Designing a nanobody against Peptidase E

The target is the alpha-aspartyl dipeptidase Peptidase E from Vagococcus: MKQLFLCSSFQDSYQKLENFSTNKLTGSQVAFFNTASQVEEYSEYVDQSFNLLKELGMIPFVVNIESTTLEEVIVSADIIFVAGGNTFYLLQELRKSNADQLIINHINKGKLYIGESAGSVIMSPDINYIQCMDEPEKAPNLKRTDGLHVINTYPVPHAETDYLGEAALKIQDIYQDRLELVILRDDDVMIYSDVSPLEP

The starting binder is a nanobody, numbered sequentially along its chain: QVQLQESGGGLVQAGGSLRLSCAASGSTSGINVMGWYRQAPGKEREFVAGIFLNGTPDYADSVKGRFTISRDNDTVYLQMNSLKPEDTAVYYCAADRREYLVTGLQWAYWGQGTQVTVSS

Modelled complex:
């Protein structure tokens, strides 16, 4: 059982969350991961996403991924939000802290997960395909590129944009015949609602 | 191979109603999601409504409260009430075996479309 809202740009799609949500958003506690953006020179969209959650009536708080209380904080949250940035760095830090397993457990309890850009890609079986958009060298301690594997498909964000549309096309050229790619323009979303995955 | 056949389009005055139907035929086993899109002249095809196998619907903001999607096995319906001239478009049925709904155009099966014209 999964409830996933996977997008490319939350600022361009956040209104669709109200249309999809099966539960009341107002008053929900949101564990907000800005981890992916910590190695990026541009992160203004992260603050914007945080403020949009507040605009929707939710109560986001930024997770300290190095905290000794990390597990308690994640388990107690109603919703998890993972902001965009470098997907390889995000995976490295989630593994280092064991937050990757905590996020998977939270989703398996039927709690809503919201992923933006890297937060969507991280759910795939393997993140190596995203190297045309994100630099693997920002994650020097990452040994394996296996994703959290909550989904069996491979989101490609920022399709048709001026700033990353060429990278999205390159990913399609390389992987379209080998991987099941899901092409997301900045206003597109990919939604899972109470549908069991078709895998062993 | 899945074939989708839309019906129910036509001309209606503003404030009126139409009901669209789309029947899937062929190898329809495992169709999990069905949906409706529309395309007005000179515009991109846009999401209108989608429905999971369990009956859970989703709607574009522009039609919420006026349109109702429903499903009976391999047939999907779109009840369109309080129609406006801006609803004028060719309406397309879509279907897929995947477990998730997308708002983009990446669907495995599409119908030929049915014209809906709303006069003012």
């Amino acid at each position: 059982m999964k409830q996933l809202f996977l997008c490319s740009s939350f600022q361009d799609s956040y209104q669709k969350l109200e249309n999809f949500s099966t539960n009341k958003l107002t008053g929900s506690q949101v564990a907000f991961f800005n981890t992916a953006s910590q190695v990026e020179e541009y992160s203004e969209y992260v603050d914007q996403s945080f403020n949009l959650l507040k605009e929707l009536g939710m109560i986001p708080f930024v997770v300290n991924i190095e905290s000794t209380t990390l597990e308690e904080v994640i388990v107690s949250a109603d919703i998890i939000f993972v902001a965009g940035g470098n997907t390889f760095y995000l995976l490295q830090e989630l593994r280092k802290s064991n937050a990757d397993q905590l996020i998977i457990n939270h989703i398996n309890k039927g709690k809503l997960y919201i992923g933006e850009s890297a937060g969507s890609v991280i759910m795939s079986p393997d993140i190596n395909y995203i190297q045309c958009m994100d630099e693997p060298e920002k994650a020097p301690n990452l040994k394996r590129t296996d994703g959290l594997h909550v989904i069996n498909t491979y989101p490609v964000p920022h399709a048709e944009t001026d700033y990353l549309g060429e990278a999205a096309l390159k990913i399609q050229d390389i992987y379209q015949d080998r991987l099941e790619l899901v092409i997301l323009r900045d206003d597109d979303v990919m939604i899972y609602s109470d549908v069991s995955p078709l895998e062993p | 191979q899945v074939q989708l056949q839309e019906s129910g389009g036509g001309l209606v005055q503003a404030g009126g109603s139409l009901r669209l139907s789309c029947a899937a035929s062929g190898s329809t086993s495992g169709i999990n999601v069905m949906g409706w899109y529309r395309q007005a002249p000179g515009k991109e095809r846009e999401f209108v409504a989608g429905i999971f196998l369990n009956g859970t619907p989703d709607y574009a903001d522009s039609v919420k409260g006026r349109f109702t999607i429903s499903r009976d096995n391999d047939t999907v319906y779109l009840q369109m009430n309080s129609l406006k001239p801006e609803d004028t478009a060719v309406y397309y049925c879509a279907a897929d075996r995947r477990e998730y709904l997308v708002t983009g155009l990446q669907w495995a099966y599409w119908g030929q479309g049915t014209q809906v014209t709303v006069s003012s």

All structures and binding effects described here are computed, and none has been measured.

If L53R is made in the binder's CDR2, would you expect a stronger or weaker binder? Neither; predicted binding is comparable to before. Neither leucine nor arginine holds a steady contact with the target, which may explain the indifference. Binder D58 gains a hydrogen bond to the backbone of target F20, but the starting design stays.

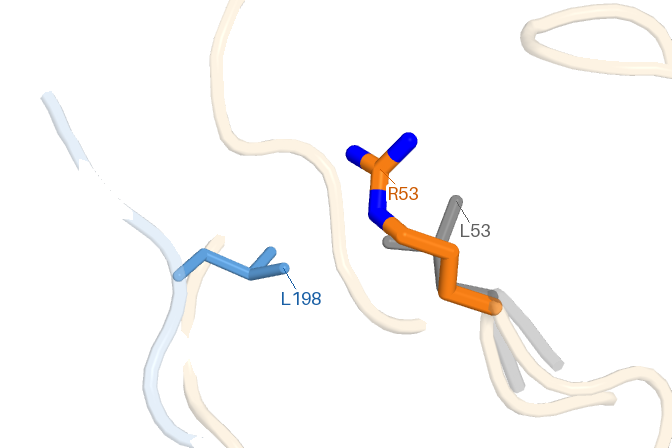
L53R near target L198, with the old side chain gray, the new one orange and target residues blue. Dashes in these pictures mark polar contacts in a single prediction; the description keeps to bonds found in a majority of the models.

Are E99N and Q106S, both in CDR3, likely to make the binder stickier? No, it is predicted to be less sticky. Binder E99 rests against target Y192, and binder Q106 hydrogen-bonds to the backbone of target L181 and I183. The variant has no reliable placement on the target. Shorter side chains may fail to reach these partners, though neither swap is tested alone.

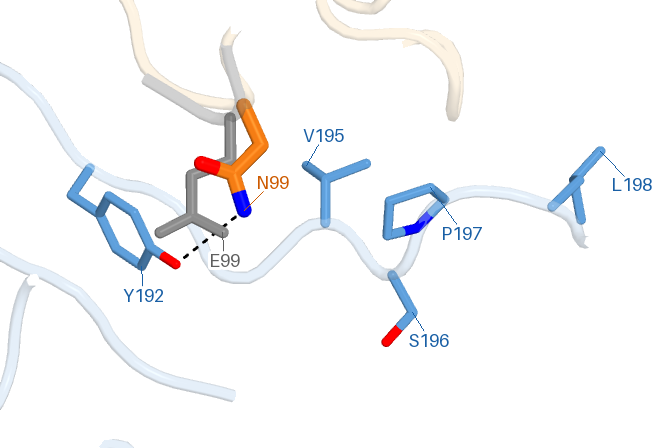
E99N beside target Y192, V195 and P197.

Should the CDR3 swap L101G go into affinity maturation? No; it is predicted to undermine binding severely. Binder L101 forms a backbone-to-backbone hydrogen bond with target I191, and with glycine the model finds no convincing complex. Glycine could make the same bond, so leucine may help hold the loop in shape.

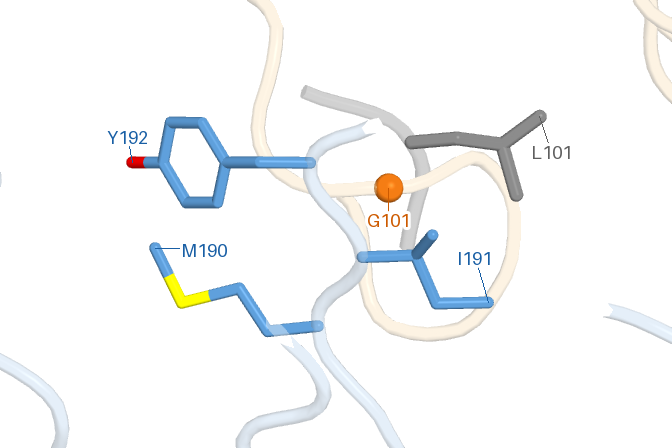
L101G overlaid on the earlier pose, with target M190, I191 and Y192.

Is complex formation favored or disfavored by N32D in CDR1 with Y100G in CDR3? Strongly disfavored, the prediction says, and the binder's position becomes uncertain. Binder N32 has no lasting contact, whereas Y100 lies against target T153, V182, M190 and Y192 and hydrogen-bonds to E180. Losing that ring is the likelier cause, but this trial cannot separate the swaps.

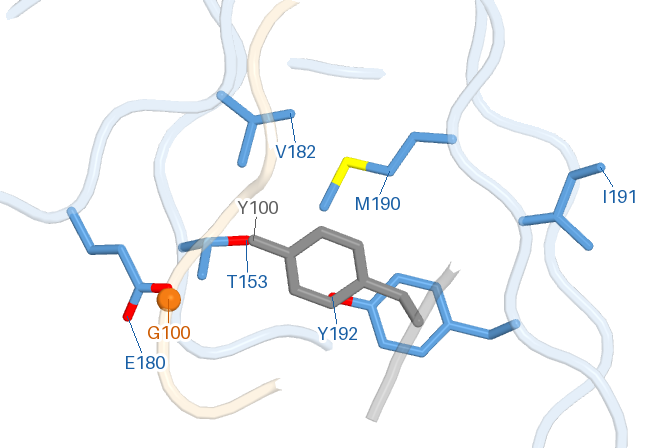
Y100G overlaid on the earlier pose, with target T153, E180, V182, M190 and Y192.

The CDR3 swap G104Y would impair recognition of the target: true? True, predicted recognition suffers badly. Binder G104 only grazes target R185 and D188, and the tyrosine variant cannot be placed with confidence. There may be no room for a ring, or the loop may need glycine's flexibility.

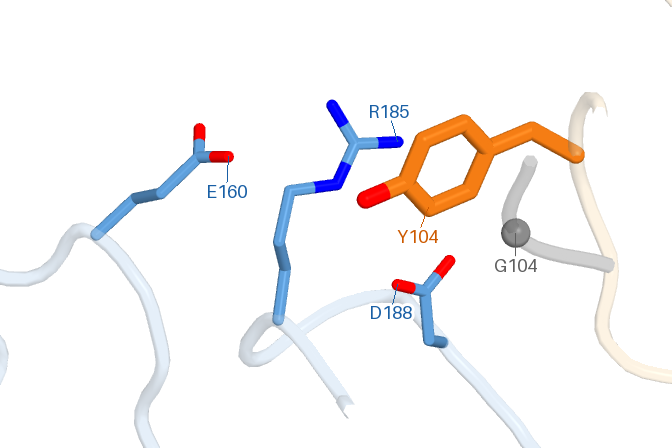
G104Y near target E160, R185 and D188.

Would Y59K in CDR2 give a stronger or weaker binder? Much stronger, by prediction, and it becomes the best design so far. The tyrosine brushes target N19 and the lysine has no steady partner, so local contacts do not explain the gain. The binder shifts, bringing its F47 and L101 against target F20 and its Q106 against target I183, while its K64 loses a hydrogen bond to target N19.

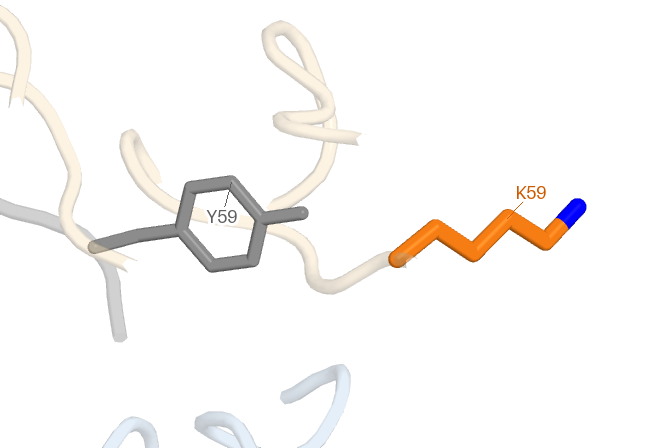
Y59K with the old binder overlaid on the new pose and no target residue near enough to draw.

Is P57H in CDR2 likely to make the binder stickier? Yes, it is predicted to be far stickier, and it joins Y59K in the best design so far. Proline makes no steady contact, but histidine sits against target S21 and hydrogen-bonds to it through the backbone. Proline lacks a backbone NH, so replacing it may help this pairing.

The binder moves again: its F47 and L101 leave target F20, its N54 bonds to the backbone of target S193, and its D58 meets target K16 and bonds to the backbone of target F20.

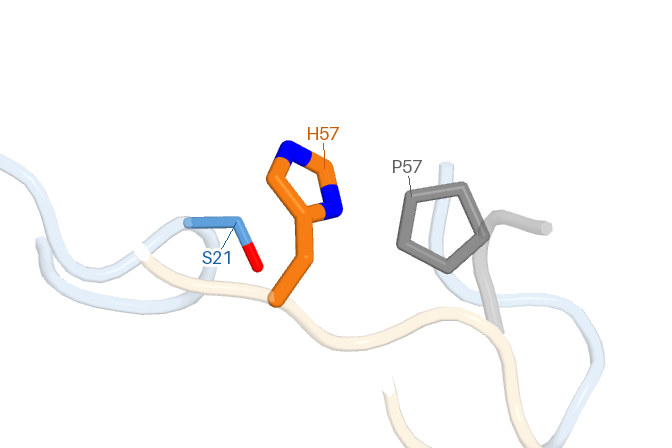
P57H with target S21, the old binder overlaid on the new pose.

Should H57V, at the same position, go into affinity maturation? No; predicted binding drops sharply. Valine gives up the bonds to target S21 and only skims N19 and F20, while binder D58 and K59 also lose contacts. Valine has a backbone NH too, so removing proline is apparently only part of what histidine offers.

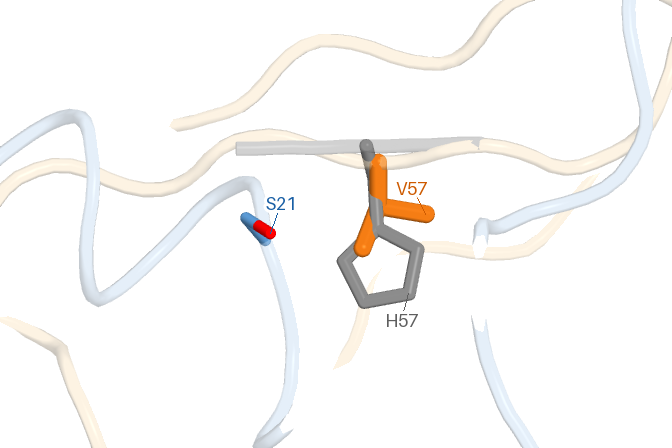
H57V beside target S21.

Do T56V and K59Y, both in CDR2, favor or disfavor the complex? Neither; predicted formation is about the same, and the pair is not kept. Binder V56 retains threonine's contact with target S193 and adds F20. At binder position 59, tyrosine keeps the backbone hydrogen bond that lysine now makes to target N19, but binder K64 loses a salt bridge to target E18. Lysine may matter less in this pose, or the swaps may offset each other.

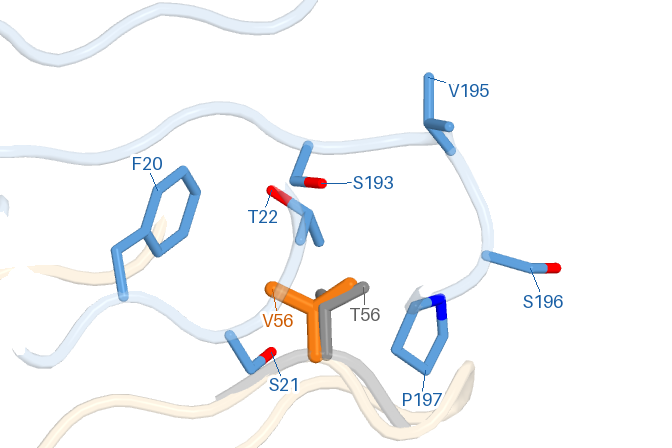
T56V among target F20, S21, T22 and S193.

T56I in CDR2 would impair recognition: true or false? True, and the predicted loss is large. Isoleucine touches target F20 and T22 as well as S193, yet binder N54 loses its bond to target S193, binder K59 its packing against target N19, and binder E99 a salt bridge to target K2. Slightly bulkier than threonine or valine, isoleucine may push its neighbors out of place.

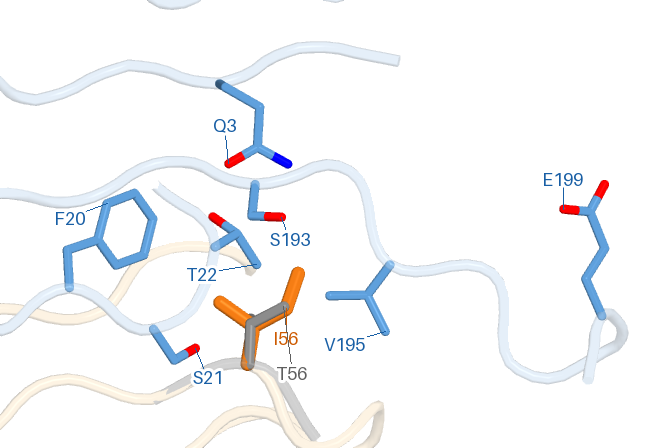
T56I among target F20, T22 and S193.

If L101D is made in CDR3, is the binder stronger or weaker? Far weaker in the prediction. Leucine's backbone pairing with target I191 gives way to a complex with no dependable arrangement. Like glycine, aspartate lacks leucine's hydrophobic bulk and suits an extended backbone less well, which could explain both results.

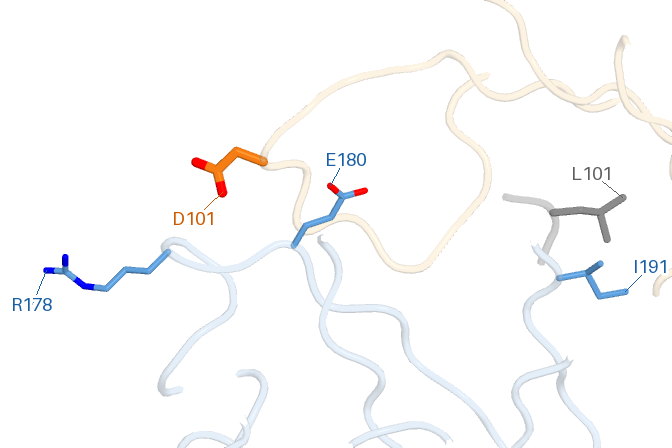
L101D overlaid on the earlier pose, with target R178, E180 and I191.

Is N54R in CDR2 likely to make the binder stickier? No, likely less sticky. Asparagine hydrogen-bonds to the backbone of target S193 and V195 and leans on P197, whereas arginine merely brushes V195 and S196. The binder shifts, and its H57 loses its hold on target S21. That wider disturbance may be the main cost.

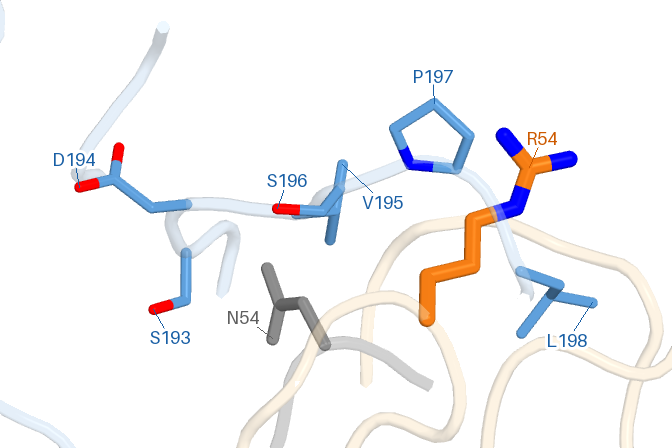
N54R beside target S193, V195, S196 and P197.

Should D58L in CDR2 and R98T in CDR3 go into affinity maturation? Yes; together they are predicted to boost binding, and both enter the best design so far. Leucine keeps aspartate's contacts with target K16 and F20 and adds N19, giving up I191 and the hydrogen bond to F20. Binder T98 just reaches target E180, where arginine had no steady contact, and binder V102 and Q106 settle against target M190 and V182, respectively. Leucine plausibly suits the oily surface of F20, but the credit belongs to the pair.

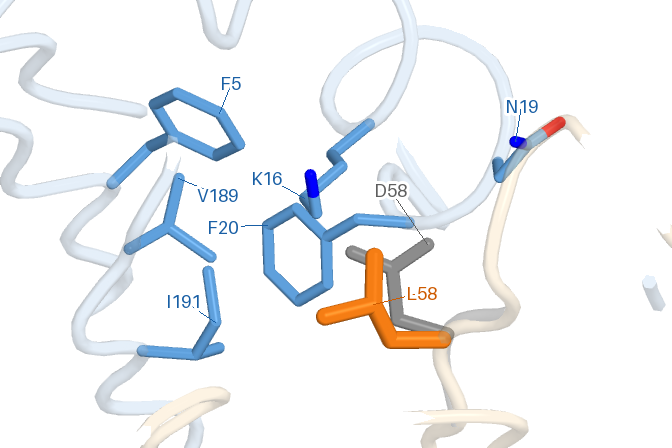
D58L among target K16, N19, F20 and I191.

Is the complex favored or disfavored by the CDR3 swaps Y100G and T103L? Heavily disfavored, according to the model. Glycine keeps only faint contact with the tyrosine's site. Leucine preserves threonine's backbone pairing with target V189 but, lacking a hydroxyl, loses a second bond to V189 and one to D188. It adds contacts with target K16 and I191 as the binder shifts. Either swap could be costly.

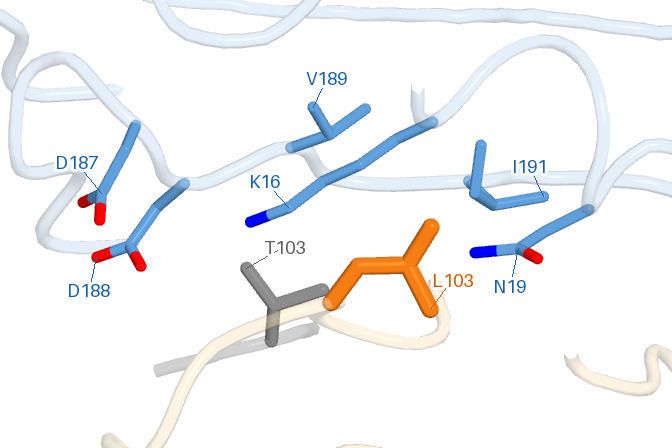
T103L among target K16, D188, V189 and I191.

N54W in CDR2 with Y100V in CDR3 would impair recognition: true? True, predicted recognition is poorer. Tryptophan trades asparagine's bonds to the target backbone for contact with target M1, S193, D194 and V195 and a hydrogen bond to S193. Valine keeps only target M190 among the tyrosine's partners. That emptied site is a plausible cause, though the swaps are not separated.

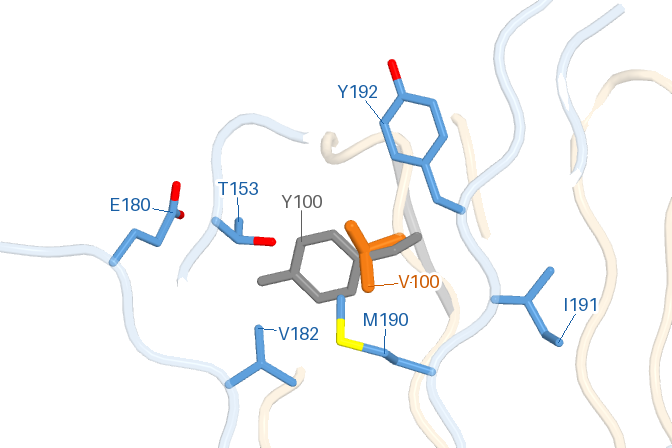
Y100V facing target T153, E180, V182, M190 and Y192.

Would H57V in CDR2 with L101W in CDR3 make a stronger or weaker binder? A much weaker one is predicted. Binder H57 by now only skims target N19 and F20, valine makes a backbone hydrogen bond to target S21, and binder W101 keeps the pairing with target I191. These contacts do not explain the drop. H57V was harmful alone earlier, so tryptophan's share is unknown.

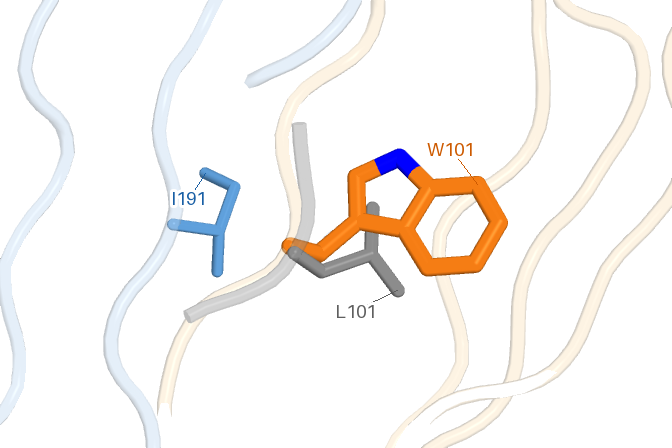
L101W beside target I191.

Is N54Y in CDR2 likely to make the binder stickier? No, likely unchanged, and it is not adopted. Tyrosine gives up asparagine's bonds to the backbone of target S193 and V195 and only grazes P197. Those bonds therefore seem dispensable, which fits the idea that arginine hurt by moving the binder.

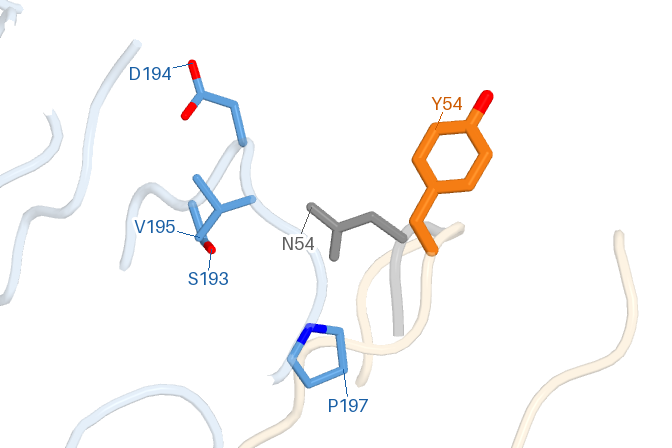
N54Y beside target S193, V195 and P197.

Should L58I in CDR2 and V102L in CDR3 go into affinity maturation? They are optional; predicted binding hardly changes, and they are left out. Isoleucine adds target I191 to the contacts at position 58, and binder L102 reaches target V182 as well as M190. However, binder Y100 loses target T153 and E180, and binder Q106 loses target V182. Gains and losses may cancel.

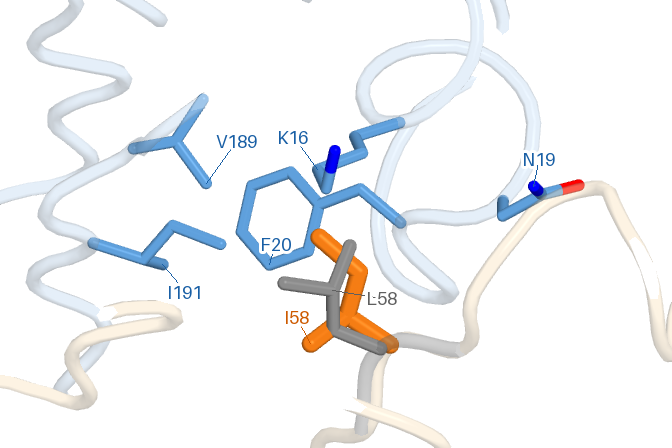
L58I among target K16, N19, F20 and I191.

The best design overall carries P57H, D58L, Y59K and R98T. It is predicted to bind far better than the start, with a confidently modelled interface.

Its sequence is: QVQLQESGGGLVQAGGSLRLSCAASGSTSGINVMGWYRQAPGKEREFVAGIFLNGTHLKADSVKGRFTISRDNDTVYLQMNSLKPEDTAVYYCAADRTEYLVTGLQWAYWGQGTQVTVSS

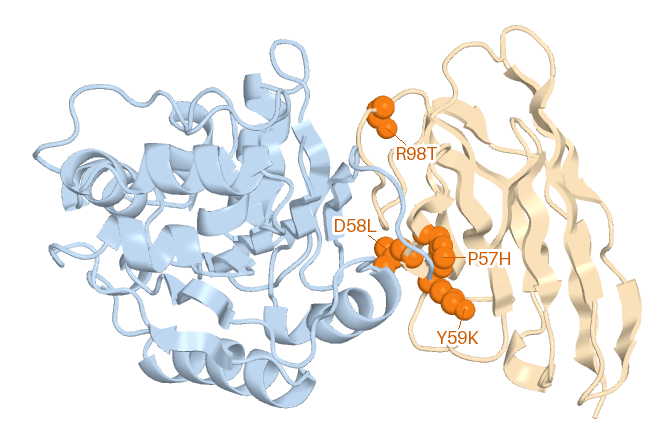
The whole final complex, with the target pale blue, the binder pale orange and the changed side chains as orange spheres.

The predictions favor a CDR3 that pairs with the target's V189 to I191 strand through the backbones of binder L101 and T103. They favor keeping leucine at 101 and glycine at 104. On evidence from paired swaps, they also favor tyrosine at 100 to cover target V182, M190 and Y192, threonine's hydroxyl at 103, and the long polar side chains of E99 and Q106.

In CDR2, facing target K16 to S21 and S193, they favor a compact residue at 56, histidine at 57 and a branched hydrophobic residue at 58, with T98 alongside in CDR3. Lysine at 59 helps at first, though its later role is unclear. They argue against R54, I56, V57, G101, D101 and Y104 in the binder, and against extra bulk that gains contacts while displacing those of its neighbors.